Learning a binder for coatomer subunit zeta-3, one substitution at a time

Our target is coatomer subunit zeta-3 from Poaceae, the grass family, and our binder is a 71-residue minibinder.

Target sequence: MESCPSVKNILVLDSEGKRVAVKYYSDDWPSLSSKQAFEKSVFAKTQKTSARTEAEIVMFDSYFVVYKFIQDLHFFVTGGDEENELILASVLQGFSEAIDYLLRNKVHRRAALENLDLIFLCLDEVVDGGIVLETDAKAILEKVSGHGLEGSGSLTEQKLSSALATAREHFARSIFS
Starting binder sequence: GPEITPEVERYAKENVRLIRQAAGKNTTRLTSRIRYDPRENEFVVKHQIGNGPAKLARFDARTLKILSMKI

Predicted complex (target, then binder):
Amino acid sequence: MESCPSVKNILVLDSEGKRVAVKYYSDDWPSLSSKQAFEKSVFAKTQKTSARTEAEIVMFDSYFVVYKFIQDLHFFVTGGDEENELILASVLQGFSEAIDYLLRNKVHRRAALENLDLIFLCLDEVVDGGIVLETDAKAILEKVSGHGLEGSGSLTEQKLSSALATAREHFARSIFS
Amino acid sequence: GPEITPEVERYAKENVRLIRQAAGKNTTRLTSRIRYDPRENEFVVKHQIGNGPAKLARFDARTLKILSMKI
């Protein structure tokens, strides 16, 4: 019944191409070595891009890869060549924007590693088993915050609350500008 | 070279606009032009918002699949 959009992987690599946070949803990469080979290849094909936050699409070995760099982190969303590139671009934008808010515009390897629990919660709100669920950064953060404890007792909850406040403020300004 | 029919032109330009919009860009002042690149057998859409930098999107002329794009 459902011919839903299918994401094959989402990767966050650092400026040296090393893993920060990765999820694979497809059997195209059945081993760690095949995953690492793909990560090396996609990094090599995209590292000549300027260090700007603008996204790019590239078709590579029958994959669509939509990617962008935010400061030191490189974000990639991969789908097969039969997938709708619009949905892949939406996934990239929503996820990367949510992470940018979460890291409070300090988008570096160390900050990401200190917040991996939240990053993976965001990933799971965006995609489940390759199926796209949510592509709006504010909604992603709202759904992640629904999983945590209420109140201001934990640093994790404070980071989420701050990120969500920023996302809501940005959304409000974009509709009035 | 192959034909840039009105249907091809509308499809390619609209696809570029929608991709930019999906990536969070404001497309209100988006302009674009399409040409054929015979060396690669590709349609090339040059697209620009206002007076900003012009960027390229490349489509396979046979399948109309996007091959690359700077968003």
């Amino acid at each position: 019944m459902e011919s839903c959009p299918s994401v094959k992987n989402i990767l966050v690599l650092d400026s040296e191409g090393k893993r920060v946070a990765v999820k694979y949803y497809s059997d195209d990469w059945p081993s760690l070595s095949s995953k690492q080979a793909f990560e090396k290849s996609v990094f090599a094909k995209t590292q000549k891009t300027s260090a700007r936050t603008e996204a790019e699409i590239v078709m590579f070995d029958s994959y669509f890869v939509v990617y962008k760099f935010i400061q030191d982190l490189h974000f990639f969303v991969t789908g097969g060549d039969e997938e709708n590139e619009l949905i892949l671009a939406s996934v990239l934008q929503g996820f990367s924007e949510a992470i940018d808010y979460l890291l409070r515009n300090k988008v570096h390897r160390r900050a990401a590693l200190e917040n991996l629990d939240l990053i993976f919660l965001c990933l799971d709100e965006v995609v489940d088993g390759g199926i796209v669920l949510e592509t709006d950064a504010k909604a992603i953060l709202e759904k992640v915050s629904g999983h945590g404890l209420e109140g201001s007792g934990s640093l994790t909850e404070q980071k989420l609350s701050s990120a969500l406040a920023t996302a809501r403020e940005h959304f409000a300004r974009s509709i009035f500008s | 070279g192959p034909e840039i029919t009105p249907e091809v032109e509308r499809y390619a330009k609209e696809n570029v606009r929608l991709i930019r919009q999906a990536a969070g860009k404001n497309t209100t002042r988006l302009t674009s032009r399409i040409r054929y690149d015979p060396r690669e057998n590709e349609f090339v859409v040059k697209h620009q918002i206002g007076n900003g930098p012009a960027k390229l999107a490349r489509f396979d002329a046979r399948t109309l699949k996007i091959l690359s794009m700077k968003i």

Everything I describe, both the structures and the changes in binding, was computed by a model that scores predicted interfaces, and nothing was measured at the bench.

The first mutant, I66L/K70R, was compared with the starting design, which was our running best at that point. In the binder, I66 sat in a loop against the target's F64 and E85, while K70, on strand 4, packed against the target's E56 and formed a salt bridge with it. It seems that the I66L/K70R variant binds the target much less strongly than the running best, by the model's prediction. The model could no longer place the binder with confidence, so there were no new contacts to read. Both substitutions are conservative, arginine even keeping the positive charge, and the contacts don't explain so large a loss.

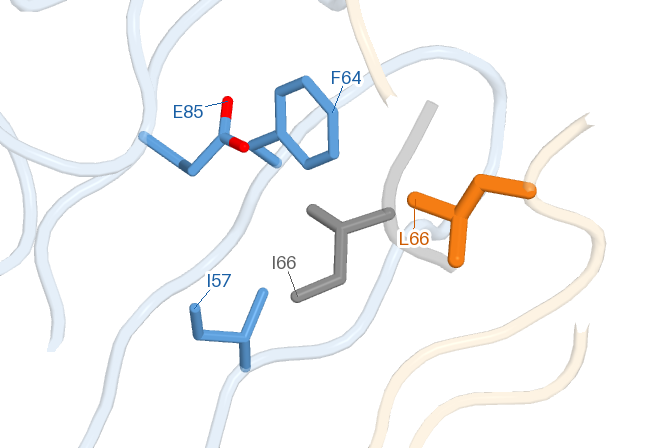
Close-up of I66L, laid onto the earlier design's pose, with the old side chain in gray, the new one in orange and target residues I57, F64 and E85 in blue. Dashes in these pictures mark polar contacts in a single prediction; only those that persist from model to model count as bonds in the text.

The second mutant was A23S/K55E. A23, on helix 1 of the binder, only grazed the target's A89 and Q93. K55, on strand 3, made a salt bridge with the target's E54. Were the binder to take on A23S/K55E, the predicted result would be a loss of binding. S23 stayed in the same light contact as the alanine before it, but E55 had no lasting partner on the target, and K70 also lost its salt bridge with E56. The likely reason is charge: a glutamate at 55 faces an acidic target residue where a lysine had been attracted to it.

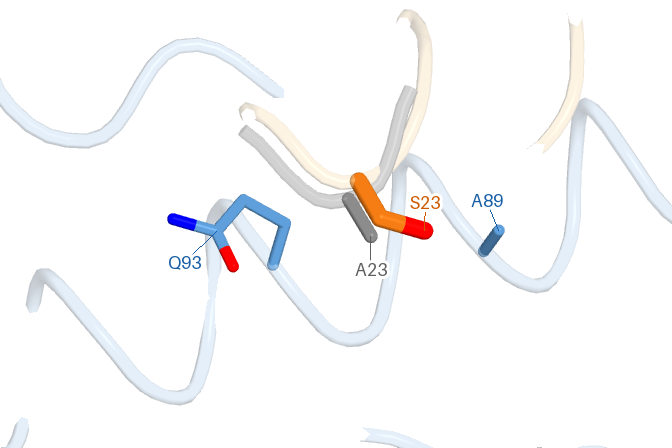
Close-up of A23S, with target residues A89 and Q93 drawn.

Next came A23G/L67V. A23 had that same light touch on A89 and Q93, and L67, on the binder's strand 4, paired backbone to backbone with the target's M59. The A23G/L67V variant of the binder is predicted to lose affinity. The binder settled in a different pose, with G23 now lightly touching the target's P5 and I87, and V67 without a steady contact. The missing strand pairing may account for the loss, but with the whole pose shifted we can't assign it to either substitution.

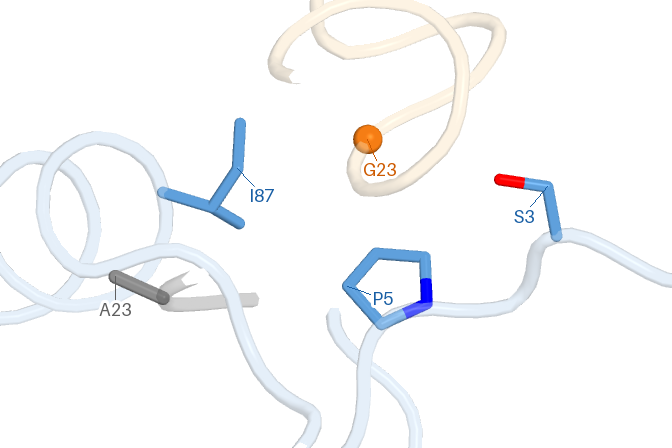
Close-up of A23G, with the old binder laid onto the new pose and target residues S3, P5 and I87 drawn.

The next mutant was A22V/K70L. A22, on helix 1 of the binder, packed against the target's S90, and K70 again held its salt bridge with E56. The A22V/K70L variant, set against the running best, is predicted to be a far weaker binder of the target. Once more no reliable placement emerged. Leucine carries no charge to offer E56, which probably hurt, though the bulkier valine at 22 may have mattered just as much.

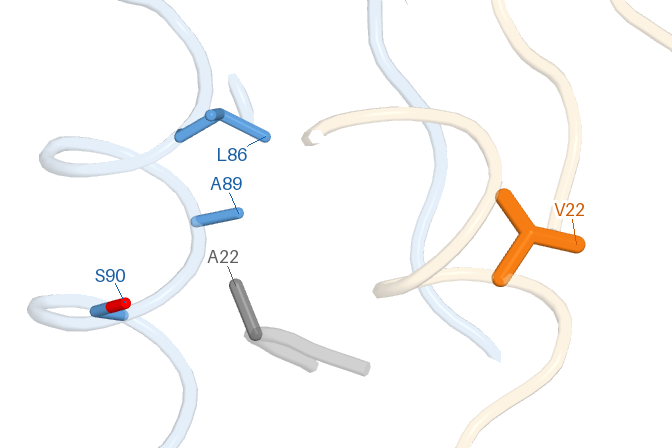
Close-up of A22V, laid onto the earlier design's pose, with target residues L86, A89 and S90 drawn.

Then A22G/M69S. A22 was the residue resting on S90, and M69, on strand 4 of the binder, both paired with the backbone of the target's I57 and packed on its side chain. The A22G/M69S variant was set against the running best, and its predicted binding to the target was found to be far inferior. The complex again lost its confident placement. Serine is small and polar, a poor substitute for methionine beside an isoleucine, so M69S is a reasonable suspect, but A22G came with it.

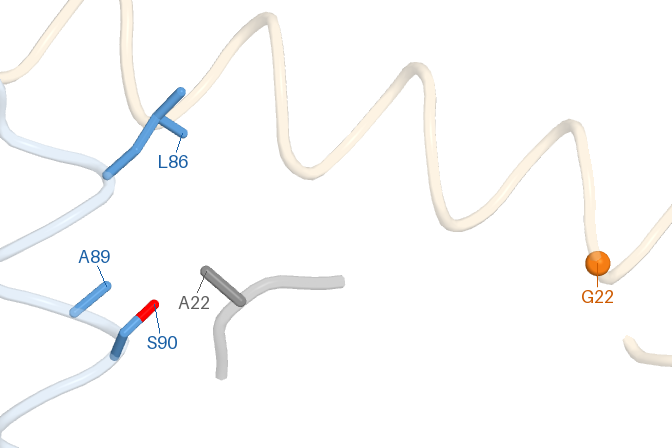
Close-up of A22G, laid onto the earlier design's pose, with target residues L86, A89 and S90 drawn.

The next mutant carried a single substitution, N15R. N15, on helix 1 of the binder, made a hydrogen bond to the target's E85. Our model suggests that N15R enhances recognition of the target. R15 formed a salt bridge with E85, added a hydrogen bond to N84 and packed against L86. The inference is simple: a long, positively charged side chain suits an acidic residue better than a short neutral one does. N15R was carried forward, and this mutant became the running best.

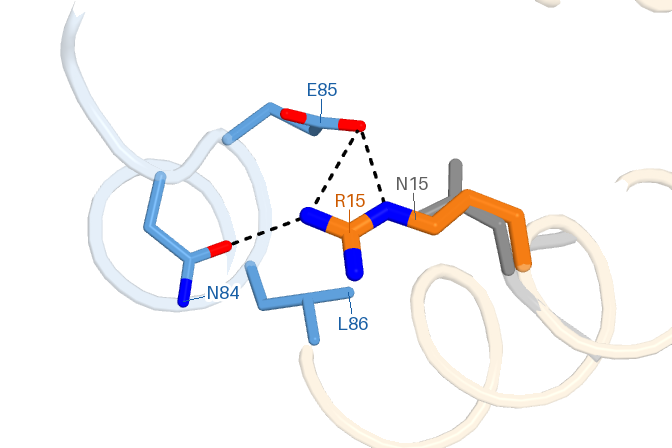
Close-up of N15R, with target residues N84, E85 and L86 drawn.

I66L then returned, this time alone and on the new background. I66 was still packed on F64 and E85. It seems that the I66L variant binds the target less strongly than the running best, again as a prediction. L66 kept both contacts and even gained I57, but elsewhere M69 no longer packed on I57, nor I71 on E56. Leucine and isoleucine are equally greasy, so the difference probably lies in shape, with the neighbors paying for the new fit.

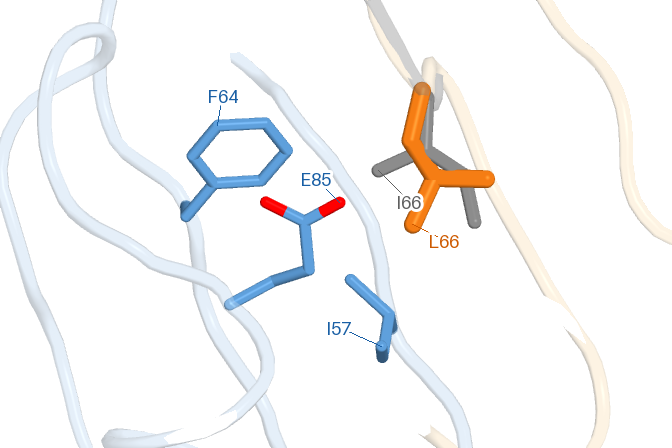
Close-up of I66L, with target residues I57, F64 and E85 drawn.

Next, A23L/M69Q. A23 was the light contact near A89 and Q93, and M69 the strand residue paired with I57 and packed on it. Were the binder to take on A23L/M69Q, the predicted result would be a large loss of binding. No trustworthy pose survived. Glutamine is polar where methionine had met an isoleucine, which may be the cause, but the larger leucine at 23 can't be excluded.

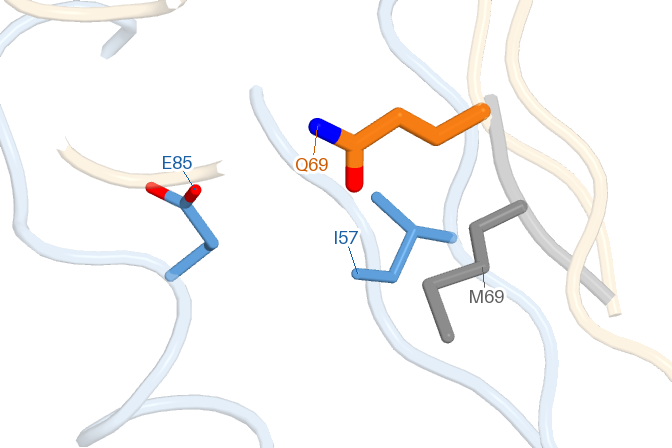
Close-up of M69Q, laid onto the earlier design's pose, with target residues I57 and E85 drawn.

M69Q appeared again in the next mutant, now beside I19L. I19, on the binder's helix 1, packed against the target's I57, E85 and L86. The I19L/M69Q variant of the binder is predicted to lose a great deal of affinity. The interface could not be modelled with confidence here either. M69Q is common to this mutant and the previous one, which deepens the suspicion that a polar side chain is unwelcome at 69, without proving it.

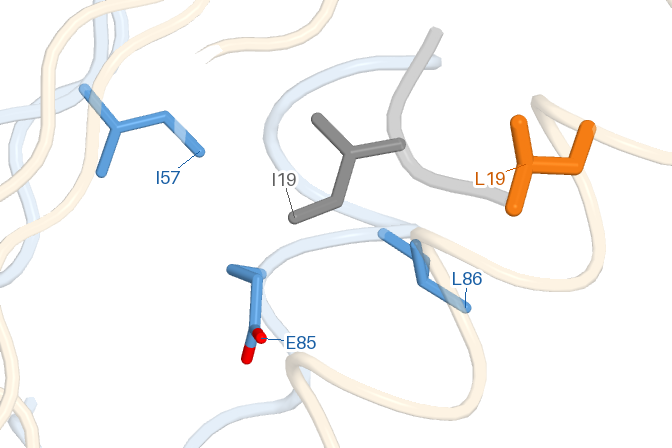
Close-up of I19L, laid onto the earlier design's pose, with target residues I57, E85 and L86 drawn.

The next mutant was A12V/A23M. A12, on helix 1, had no steady contact with the target, and A23 had its usual faint one. The A12V/A23M variant, set against the running best, is predicted to be an equivalent binder of the target. V12 still touched nothing lasting, while M23 packed on A89, L92 and Q93. Against that, R15 and I19 both stopped packing on L86. Greasy contact gained at one end of the helix face was probably offset by contact lost at the other. The running best stayed as it was.

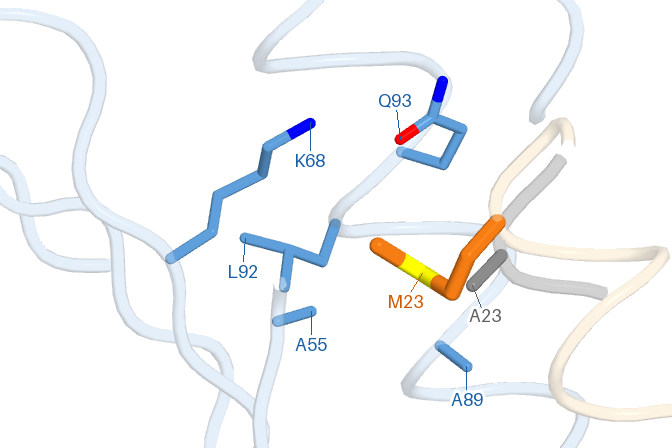
Close-up of A23M, with target residues A55, K68, A89, L92 and Q93 drawn.

Then I66A/I71E. I66 packed on F64 and E85. I71, near the binder's C-terminus, paired with the backbone of the target's A55 and packed on A55, E56 and I57. The I66A/I71E variant was set against the running best, and its predicted binding to the target was found to be far inferior. The model gave no dependable complex. Glutamate puts a negative charge beside E56, and alanine leaves less surface for F64; either could plausibly do harm, and the pair doesn't tell us which did.

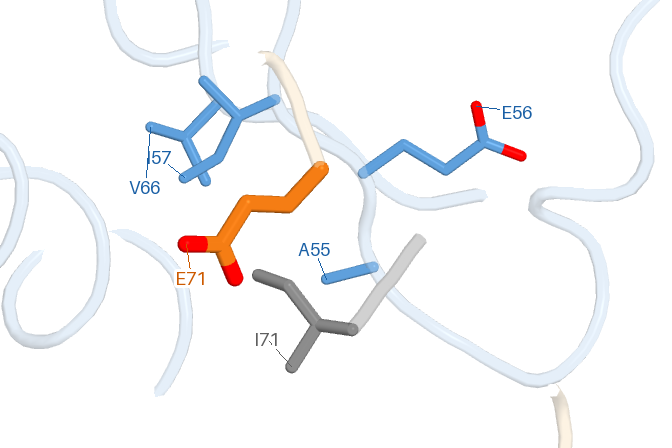
Close-up of I71E, laid onto the earlier design's pose, with target residues A55, E56, I57 and V66 drawn.

Next, K25Y/L67I. K25, in a loop of the binder, lay lightly against the target's T53 and E54, and L67 held its backbone pairing with M59. Our model suggests that K25Y/L67I hinders recognition of the target. Y25 kept only a faint touch on E54. I67 preserved the pairing with M59, yet I66 lost its packing on F64 and I71 its packing on E56. A slightly different side-chain shape at 67 may have disturbed its neighbors, though the lysine's charge had gone as well.

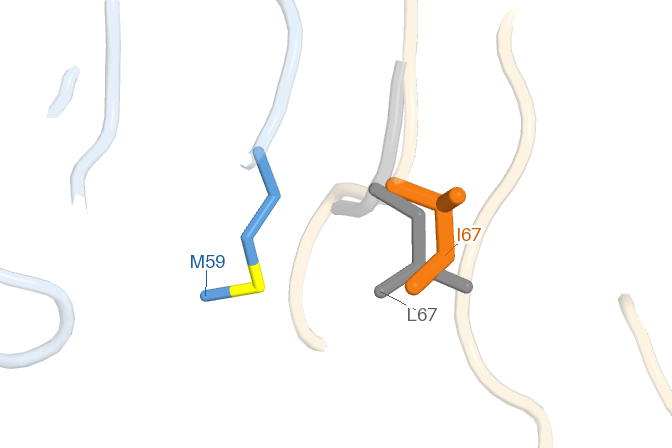
Close-up of L67I, with target residue M59 drawn.

The next mutant was I19V/E40K. I19 packed on I57, E85 and L86, while E40, in a loop, had no steady contact with the target. It seems that the I19V/E40K variant binds the target less strongly than the running best, as far as the model can tell. V19 reached only L86, K40 still touched nothing lasting, and I66 lost its packing on F64. Valine is smaller than isoleucine, which fits the thinner contact.

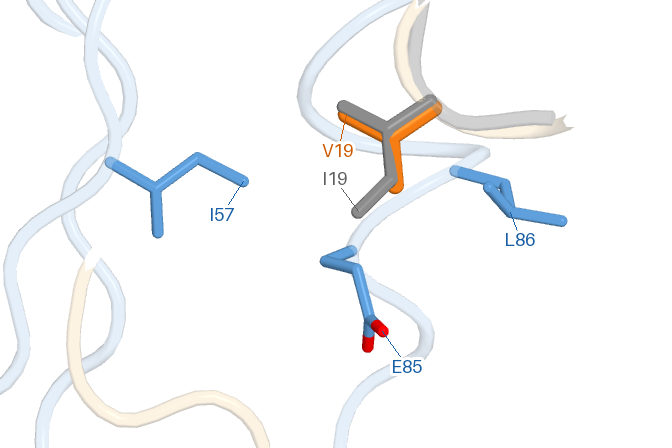
Close-up of I19V, with target residues I57, E85 and L86 drawn.

L67I came back with a different partner, as K25A/L67I. The old contacts were as before: K25 lightly on T53 and E54, L67 paired with M59. Were the binder to take on K25A/L67I, the predicted result would be a loss of binding. A25 had no steady contact, and I67 again kept its backbone pairing. The same two contacts disappeared, I66 on F64 and I71 on E56. That repetition points toward L67I, but both mutants also removed the lysine at 25, so the case remains open.

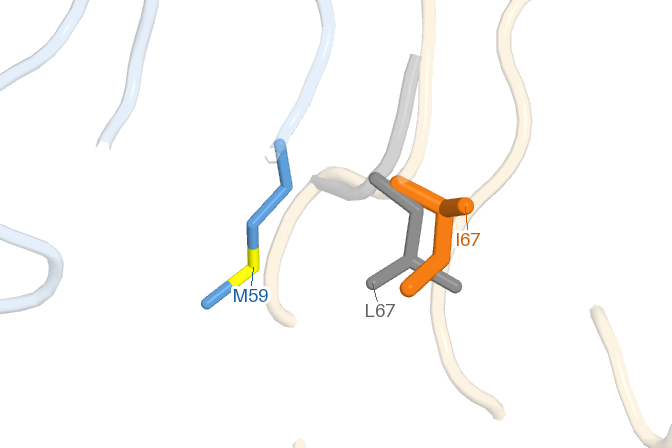
Close-up of L67I, with target residue M59 drawn.

Next, I66M/K70Y. I66 packed on F64 and E85, and K70 on E56. The I66M/K70Y variant of the binder is predicted to lose much of its affinity. No confident arrangement was left to examine. Tyrosine lacks lysine's positive charge, a plausible handicap beside E56, but the flexible methionine at 66 was changed in the same step.

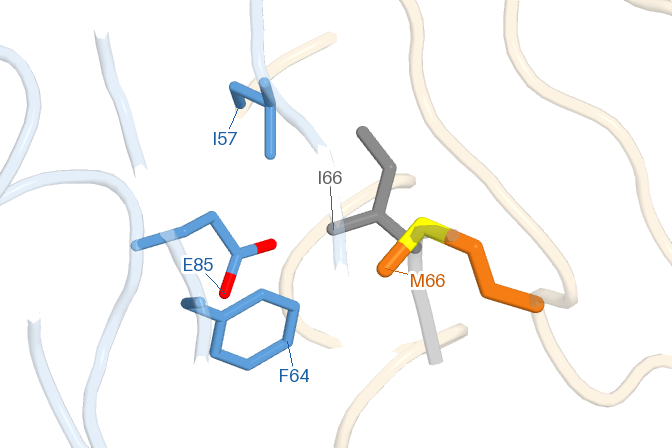
Close-up of I66M, laid onto the earlier design's pose, with target residues I57, F64 and E85 drawn.

Then I19L/K46E. I19 packed on I57, E85 and L86, and K46, on the binder's strand 2, had no steady contact with the target. The I19L/K46E variant, set against the running best, is predicted to be a stronger binder of the target. L19 packed on the same three residues, E46 still touched nothing lasting, and I71 lost its packing on E56. The contacts therefore don't explain the gain, and we can't say which substitution brought it. Both were carried forward.

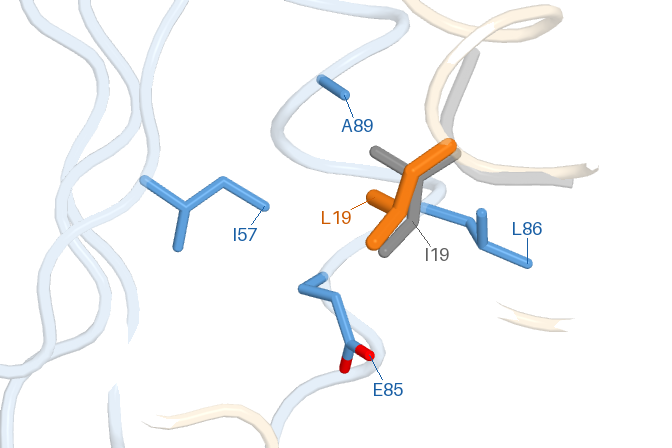
Close-up of I19L, with target residues I57, E85, L86 and A89 drawn.

That mutant is the overall best. It differs from the starting design by N15R, I19L and K46E, and it is predicted to bind far more strongly, in a confidently modelled interface.

Final binder sequence: GPEITPEVERYAKERVRLLRQAAGKNTTRLTSRIRYDPRENEFVVEHQIGNGPAKLARFDARTLKILSMKI

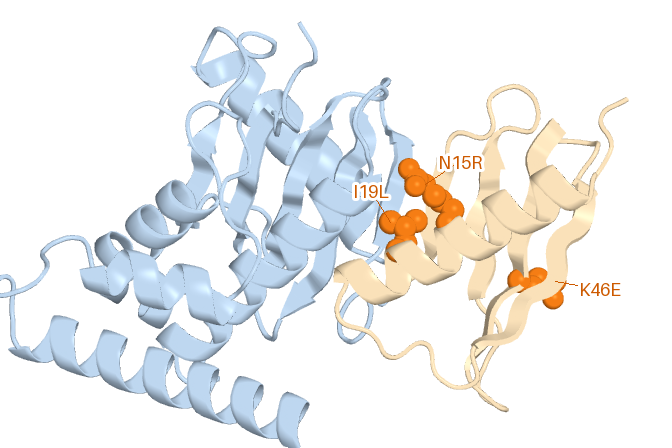
The whole final complex, with the target in pale blue, the binder in pale orange and the side chains that differ from the start as orange spheres.

So what does this target want from a binder? The predictions favor a helix and an edge strand working together. On the helix, position 15 wants a long, positive side chain for E85 and N84; this is our cleanest lesson, since N15R was tried alone. Positions 18 and 19 want greasy side chains against L86. Leucine at 18 was never varied; at 19, isoleucine and leucine both served, while valine came with a loss. Position 22 packs closely as alanine, and both glycine and valine appeared in mutants that failed badly, though never alone. Position 23 has some latitude: methionine was tolerated.

On the strand side, keep isoleucine at 66, where even leucine alone cost binding. Leucine at 67 looks preferable to valine or isoleucine, with doubt, because its partners changed too. Position 69 favors methionine against I57; serine and glutamine each came with a collapse. Lysine at 70 sits well beside E56, and every replacement fared badly in company, even arginine, so charge alone may not be enough. Position 71 should probably stay greasy.

The target's rim is acidic, at E54, E56, D81 and E85. Lysines at 55 and 65 answer E54 and D81, although 65 was never tested. The predictions advise against placing negative charge opposite those residues, or polar side chains against I57.